User: The target is bacteriophage lambda head decoration protein D, from Flavobacteriaceae: MSQVNLDGTPKEISTDNDSIVIKEVLIDIPGGKSLDVSGYTPTDVIKAGHIIIEETATGELKPLNVTDDEYVSLPSLHTYKGVLIATVLKSKPLASVMLSGDVNEAASPYPVPSGAKTALTHILFTQD

The starting minibinder is: DEDFDRFSRRLDEYLRSGGGYSEEGLDEFFEEFMEVQRRFMEREGVPDYEPDYDKMRKLFMRLVRRKLQ

Predicted starting complex, target first:
């Protein structure tokens, strides 16, 4: 089934890869959540497959930051939470976050850190 | 996650046993898989809903296939 951009995103953004990187969602955070993107600077687009972290004290969800096309180390007082299901803009950061499911690691926007794979035990990171 | 890890180790031991595995055995492990997922949802504070049965079966079988590699 072909996928088209009907959600009003800019022409430079494609969601076609979302179904390639997100192979199956079993459990997600229902109703979506607004991501705290204030500290995320590398791009205006956060792609499906992006690692989502949680600030322990507040429960605030954030995209794990990226420097030089690699994820940064997990910040203190944060835990790995899940994986972004659908590509979003920083200007509209309402996210669906996978807690359990199957992710095509080879199609992920950046290499998945081993620490994230260890922590996200309910997510199967596959190469196909 | 200790709950999932314990389940995963038991499944691995079952699949690696010298006598092979059966559809009935996999069905028993699948029932356990569903309970592990329900407990995970509770711990994460996700509202009480039933995950899609077919999706749960698909994910379980992907895990089994990975372990058989």
């Amino acid at each position: 089934m072909s996928q088209v951009n009907l959600d009003g995103t800019p022409k430079e953004i494609s969601t076609d890869n979302d179904s390639i990187v997100i192979k199956e969602v079993l459990i997600d955070i229902p109703g979506g959540k607004s991501l705290d993107v204030s500290g995320y600077t590398p791009t205006d687009v956060i792609k499906a497959g992006h690692i989502i972290i949680e600030e322990t004290a507040t429960g605030e969800l954030k995209p794990l930051n990226v420097t030089d096309d690699e994820y940064v180390s997990l910040p203190s007082l944060h835990t790995y939470k899940g994986v972004l299901i659908a590509t979003v803009l920083k200007s509209k950061p309402l996210a669906s976050v996978m807690l359990s499911g199957d992710v095509n690691e080879a199609a992920s926007p950046y290499p998945v850190p081993s620490g994230a794979k260890t922590a996200l035990t309910h997510i199967l990171f596959t190469q196909d | 996650d200790e709950d999932f890890d314990r389940f995963s180790r038991r499944l691995d031991e079952y699949l690696r046993s010298g006598g092979g595995y059966s559809e009935e055995g996999l069905d028993e492990f699948f029932e356990e898989f569903m309970e592990v997922q329900r407990r995970f949802m509770e711990r994460e504070g996700v509202p009480d809903y039933e995950p899609d049965y077919d999706k749960m079966r698909k994910l379980f079988m992907r895990l089994v296939r990975r372990k058989l590699q």

Where do they meet?

Expert: Mostly along the target's strands. Binder helix 2 covers target I27, L99 and H122, helix 3 crosses L26, D102 and L124, and the connecting loop follows D28 and P30. The binder's N-terminal end rests against target loop residues T121 and H122.

All structures and binding changes here are computed, with no measurement to confirm them. Each mutant is compared with its parent, the best design up to that point.

User: What do D1H and R62Y do?

Expert: This mutant is predicted to bind far worse. In the parent, D1 hydrogen-bonds to target H122 and R62 forms a salt bridge with target D102. Losing either could matter, but the mutant cannot be placed reliably, so its contacts are unknown.

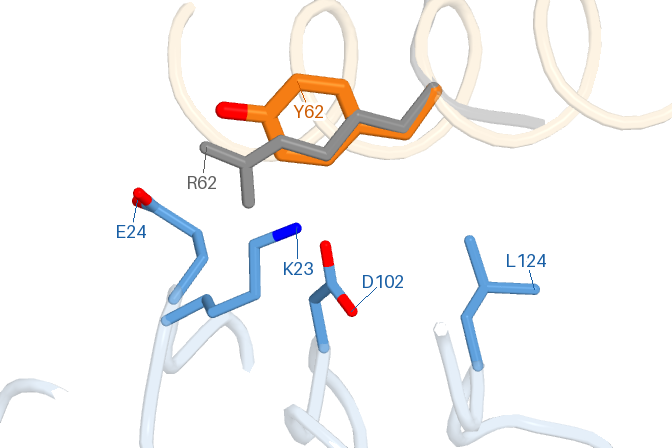
R62Y is shown with target K23, E24, D102 and L124, the old side chain gray, the new one orange and target residues blue. Each close-up shows one of several predicted models, with close polar atoms joined by dashes; the text follows the consensus of the predictions, so the two can differ.

User: And F4W with F40L?

Expert: They are expected to hurt. W4 adds a hydrogen bond to the backbone of target T121, and L40 still meets target L99 and H122. However, binder D1 loses its packing against H122 and Q37 its hydrogen bond there, suggesting a poorer fit around that histidine.

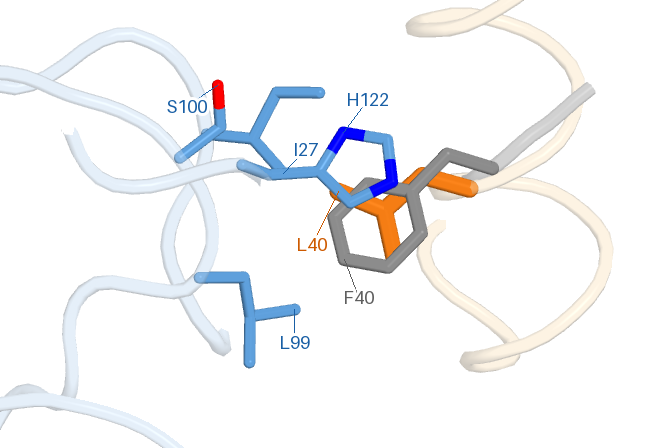
F40L is shown with target I27, L99, S100 and H122.

User: What about V36Y and R66Y?

Expert: The modelled interface deteriorates. Y36 hydrogen-bonds to target H122, which valine only grazes. Y66 stays against target L124 but lacks arginine's hydrogen bond to the F125 backbone, and binder D1 loses packing against H122. These losses may outweigh the gain.

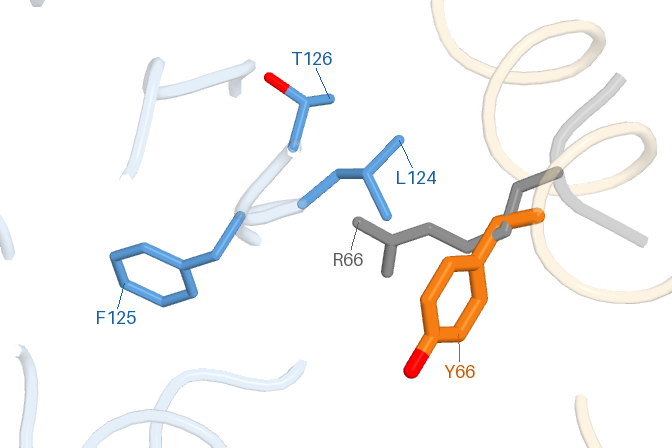
R66Y is shown with target L124, F125 and T126.

User: F40N and P47R?

Expert: This is expected to be a much weaker binder. The parent's F40 lies against target L99 and H122, and its P47 against target P30. The mutant's placement is uncertain, but polar replacements plausibly suit these largely nonpolar contacts poorly.

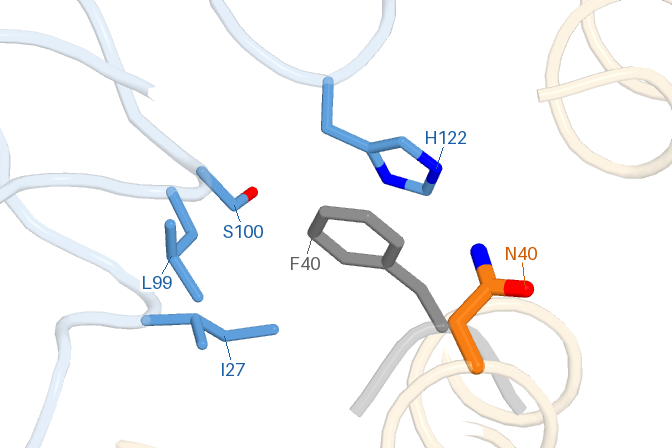
F40N is overlaid on the parent's pose, with target I27, L99, S100 and H122.

User: How do F4Y and K58R fare?

Expert: The mutant is predicted to bind better and becomes the parent. Y4 preserves helix 1's contacts with target T121 and H122. On helix 3, K58 hardly reaches target E24, whereas R58 forms a salt bridge with it. That pairing is a plausible contributor, though neither replacement is tested alone.

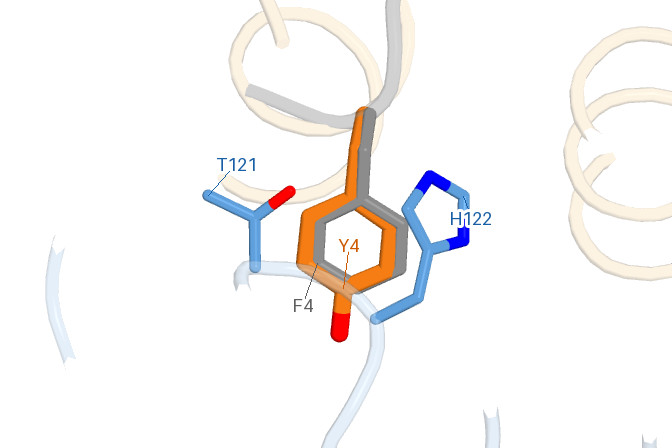
F4Y is shown with target T121 and H122.

User: F40I with L63Y?

Expert: They are predicted to destabilize the complex greatly. Isoleucine removes the ring lying against target L99 and H122, while tyrosine adds bulk where L63 only brushes target L124. No dependable arrangement emerges to show which matters.

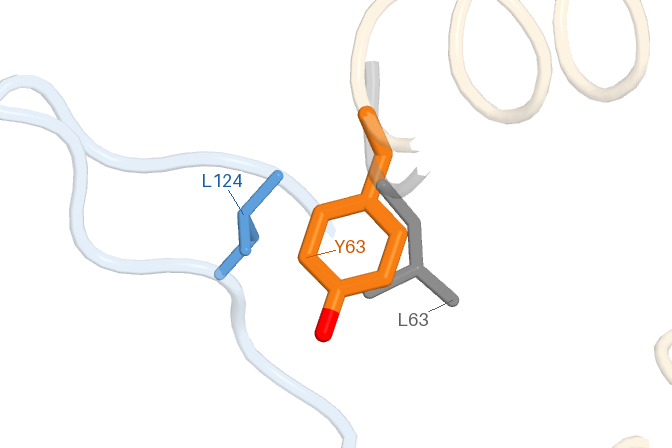
L63Y is overlaid on the parent's pose, beside target L124.

User: What happens with D1Y and E44L?

Expert: Binding is predicted to be far worse. The parent's D1 hydrogen-bonds to target H122, and its E44 pairs with target K81 while touching L99. Leucine cannot supply that salt bridge, a possible cause, although the mutant's contacts are unresolved.

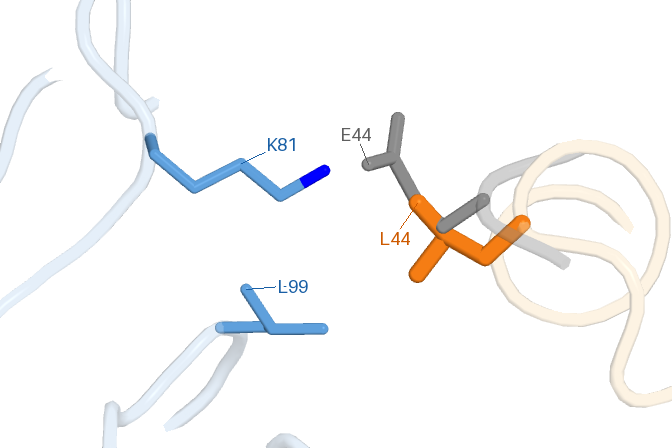
E44L is shown with target K81 and L99.

User: And F40I with L59Y?

Expert: These are expected to hurt badly. Binder L59 nestles among target L26, G101, D102 and L124, where tyrosine may be too large. But the F40 ring is also gone, and with no trustworthy structure, crowding remains a guess.

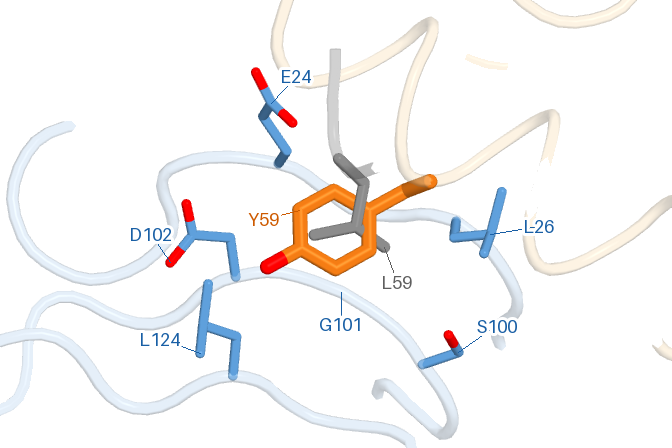
L59Y is shown with target E24, L26, S100, G101, D102 and L124.

User: Q37N and K55A?

Expert: The modelled interface improves, and both replacements carry forward. The shorter N37 keeps contact with target I27 but gives up L26 and the hydrogen bonds to S100 and H122. A55 touches target E24, as lysine does. In the binder's loop, Y49 gains contact with target L26 and D28, and P51 with I27, so closer loop packing may repay the lost bonds.

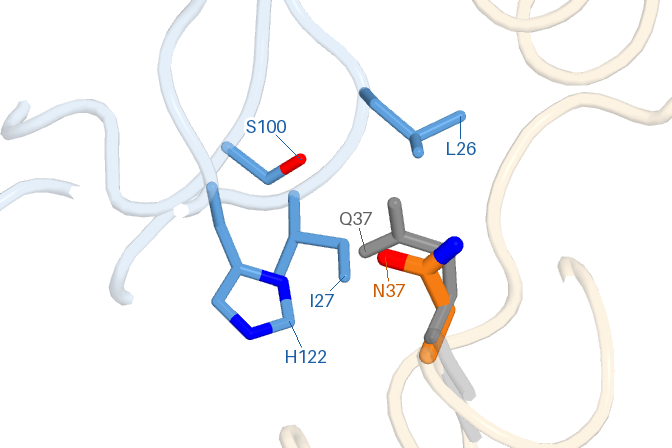
Q37N is shown with target L26, I27, S100 and H122.

User: What about N37E and R58E?

Expert: The mutant is expected to be a far weaker binder. E37 trades target I27 for L26 and regains hydrogen bonds to S100 and H122. However, E58 loses the salt bridge to target E24, which may now repel it, and binder Y49 loses packing against target L26, I27 and D28. Added hydrogen bonds need not improve the whole interface.

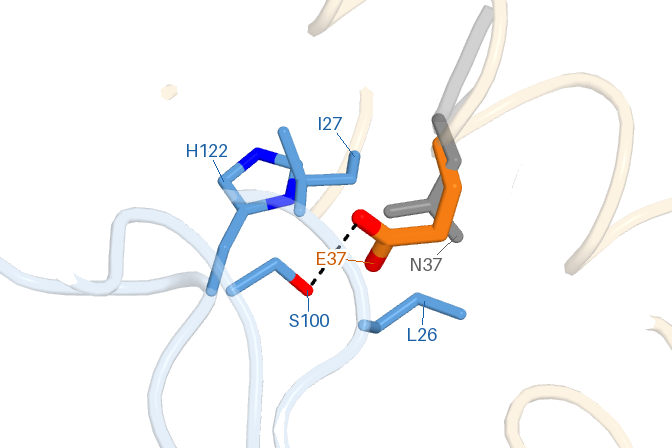
N37E is shown with target L26, I27, S100 and H122.

User: E44D with R66V?

Expert: The modelled interface deteriorates sharply. D44 retains the bridge to target K81, and V66 still touches target L124, but the hydrogen bond to the F125 backbone disappears. The R66Y mutant shares that loss, which suggests the bond matters, although contacts also shift elsewhere.

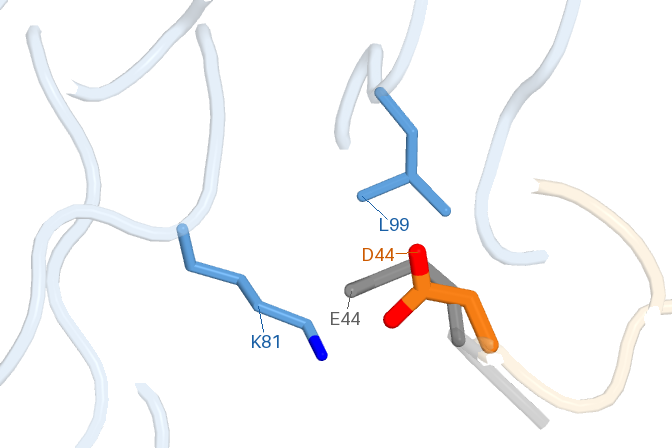
E44D is shown with target K81 and L99.

User: F40V and E50D?

Expert: This mutant is predicted to bind much worse, and its position on the target is unclear. Binder E50 has no lasting target contact, whereas F40 in this parent touches target I27, L99 and H122. Shrinking that ring to valine seems the likelier cause.

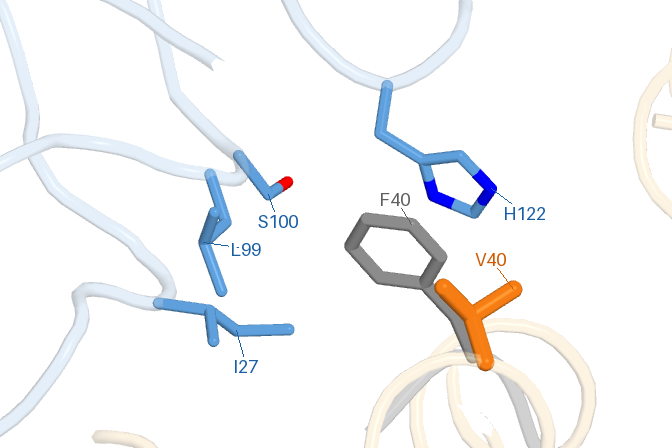
F40V is overlaid on the parent's pose, with target I27, L99, S100 and H122.

User: How about M41E and L63R?

Expert: They are predicted to destabilize the complex markedly. R63 goes beyond leucine's faint contact, resting on target L124 and hydrogen-bonding to the backbone of T121 and H122. Yet E41 nearly loses methionine's contact with target I27, and binder N37 loses its own. Putting a charge beside that hydrophobic residue may cost more than the new bonds return.

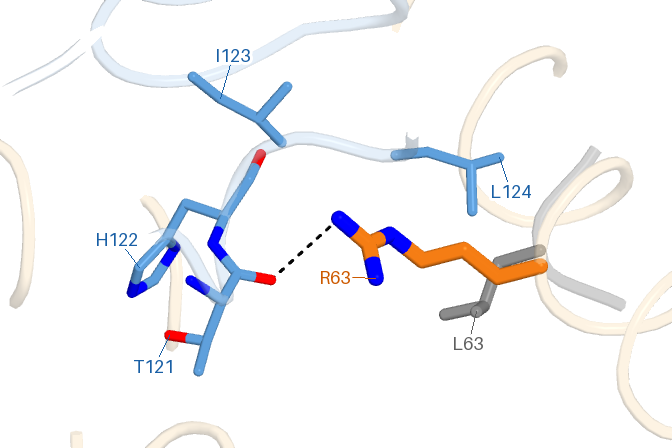
L63R is shown with target T121, H122, I123 and L124.

User: E44R and L63F?

Expert: The pair is expected to hurt severely. R44 puts a positive charge where glutamate pairs with target K81, and F63 enlarges a residue at the edge of target L124. Repulsion is plausible, but there is no reliable bound structure to support it.

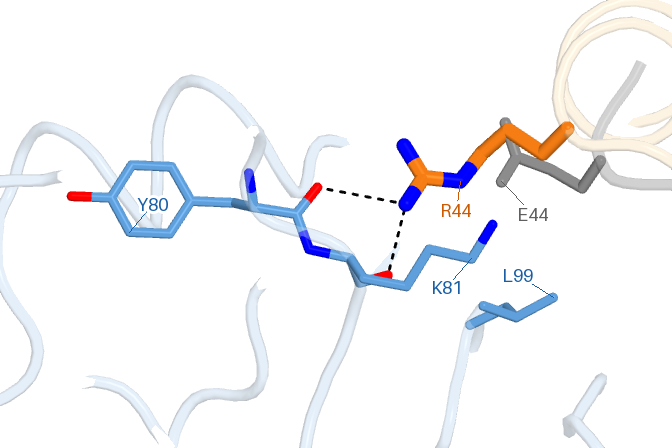
E44R is shown with target Y80, K81 and L99.

User: And V46L with D52S?

Expert: These are expected to help, giving a new parent. Like the residues they replace, L46 rests on target P30 and S52 skims target L26. Nearby, binder Y49 gains a hydrogen bond to target D28 and contact with P30 while losing packing against L26 and D28, and binder N37 leaves target I27. These mixed changes do not clearly explain the gain.

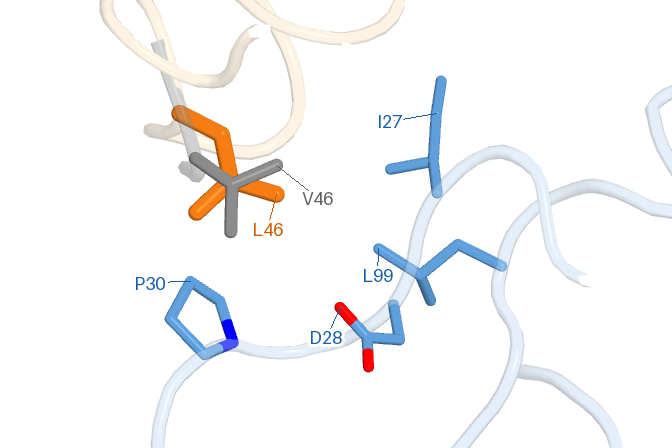
V46L is shown with target I27, D28, P30 and L99.

User: A55Y and M56I?

Expert: The result is expected to be a much weaker binder. In the parent, A55 touches target E24 and M56 touches target L26. A bulky ring and a branched side chain may fit poorly there, but the mutant's contacts cannot be assigned.

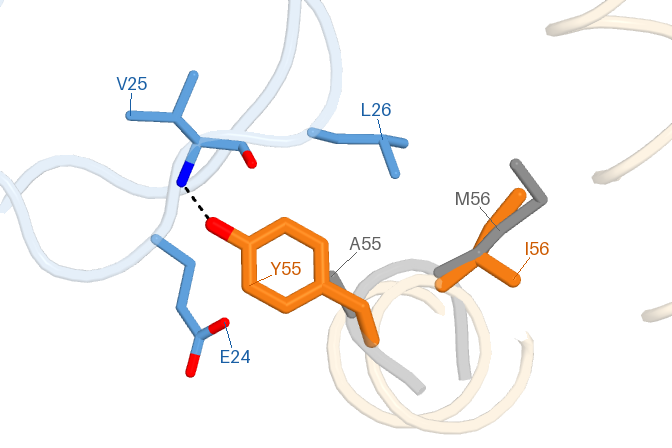
A55Y and M56I are shown with target E24, V25 and L26.

User: Which design is best overall?

Expert: The one carrying F4Y, Q37N, V46L, D52S, K55A and K58R, which is predicted to bind far better than the start, with a confidently modelled interface: DEDYDRFSRRLDEYLRSGGGYSEEGLDEFFEEFMEVNRRFMEREGLPDYEPSYDAMRRLFMRLVRRKLQ

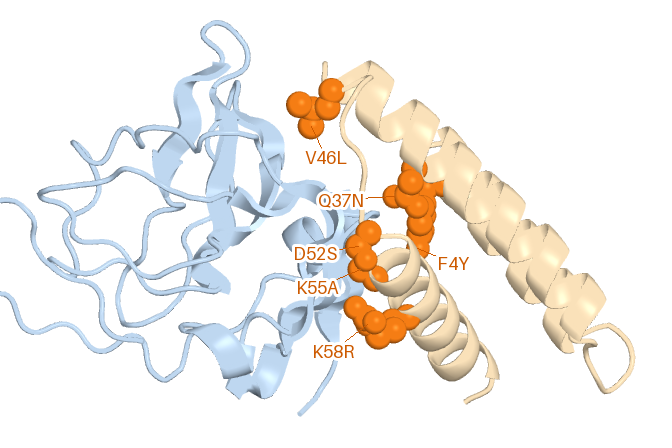
The final complex is shown with the target pale blue, the binder pale orange and side chains that differ from the start as orange spheres.

User: What does this target want from a binder?

Expert: The predictions favor a hydrophobic center: binder F40 against target I27, L99 and H122, M41 against I27, and M56 and L59 against L26. Around it they favor complementary charges, pairing binder E44 with target K81, R58 with E24 and R62 with D102. Binder D1, Y49 and R66 supply hydrogen bonds to target H122, D28 and the F125 backbone, respectively. An aromatic residue at binder position 4 covers target T121 and H122, a nonpolar one at 46 meets P30, and shorter side chains are accommodated at 37 and 55.

Because replacements come in pairs, single-position lessons are inferences. Still, the predictions argue against making F40 smaller, reversing the charge at 44 or 58, charging position 41, removing R66's hydrogen bond, or adding bulky rings at 55, 59 or 63.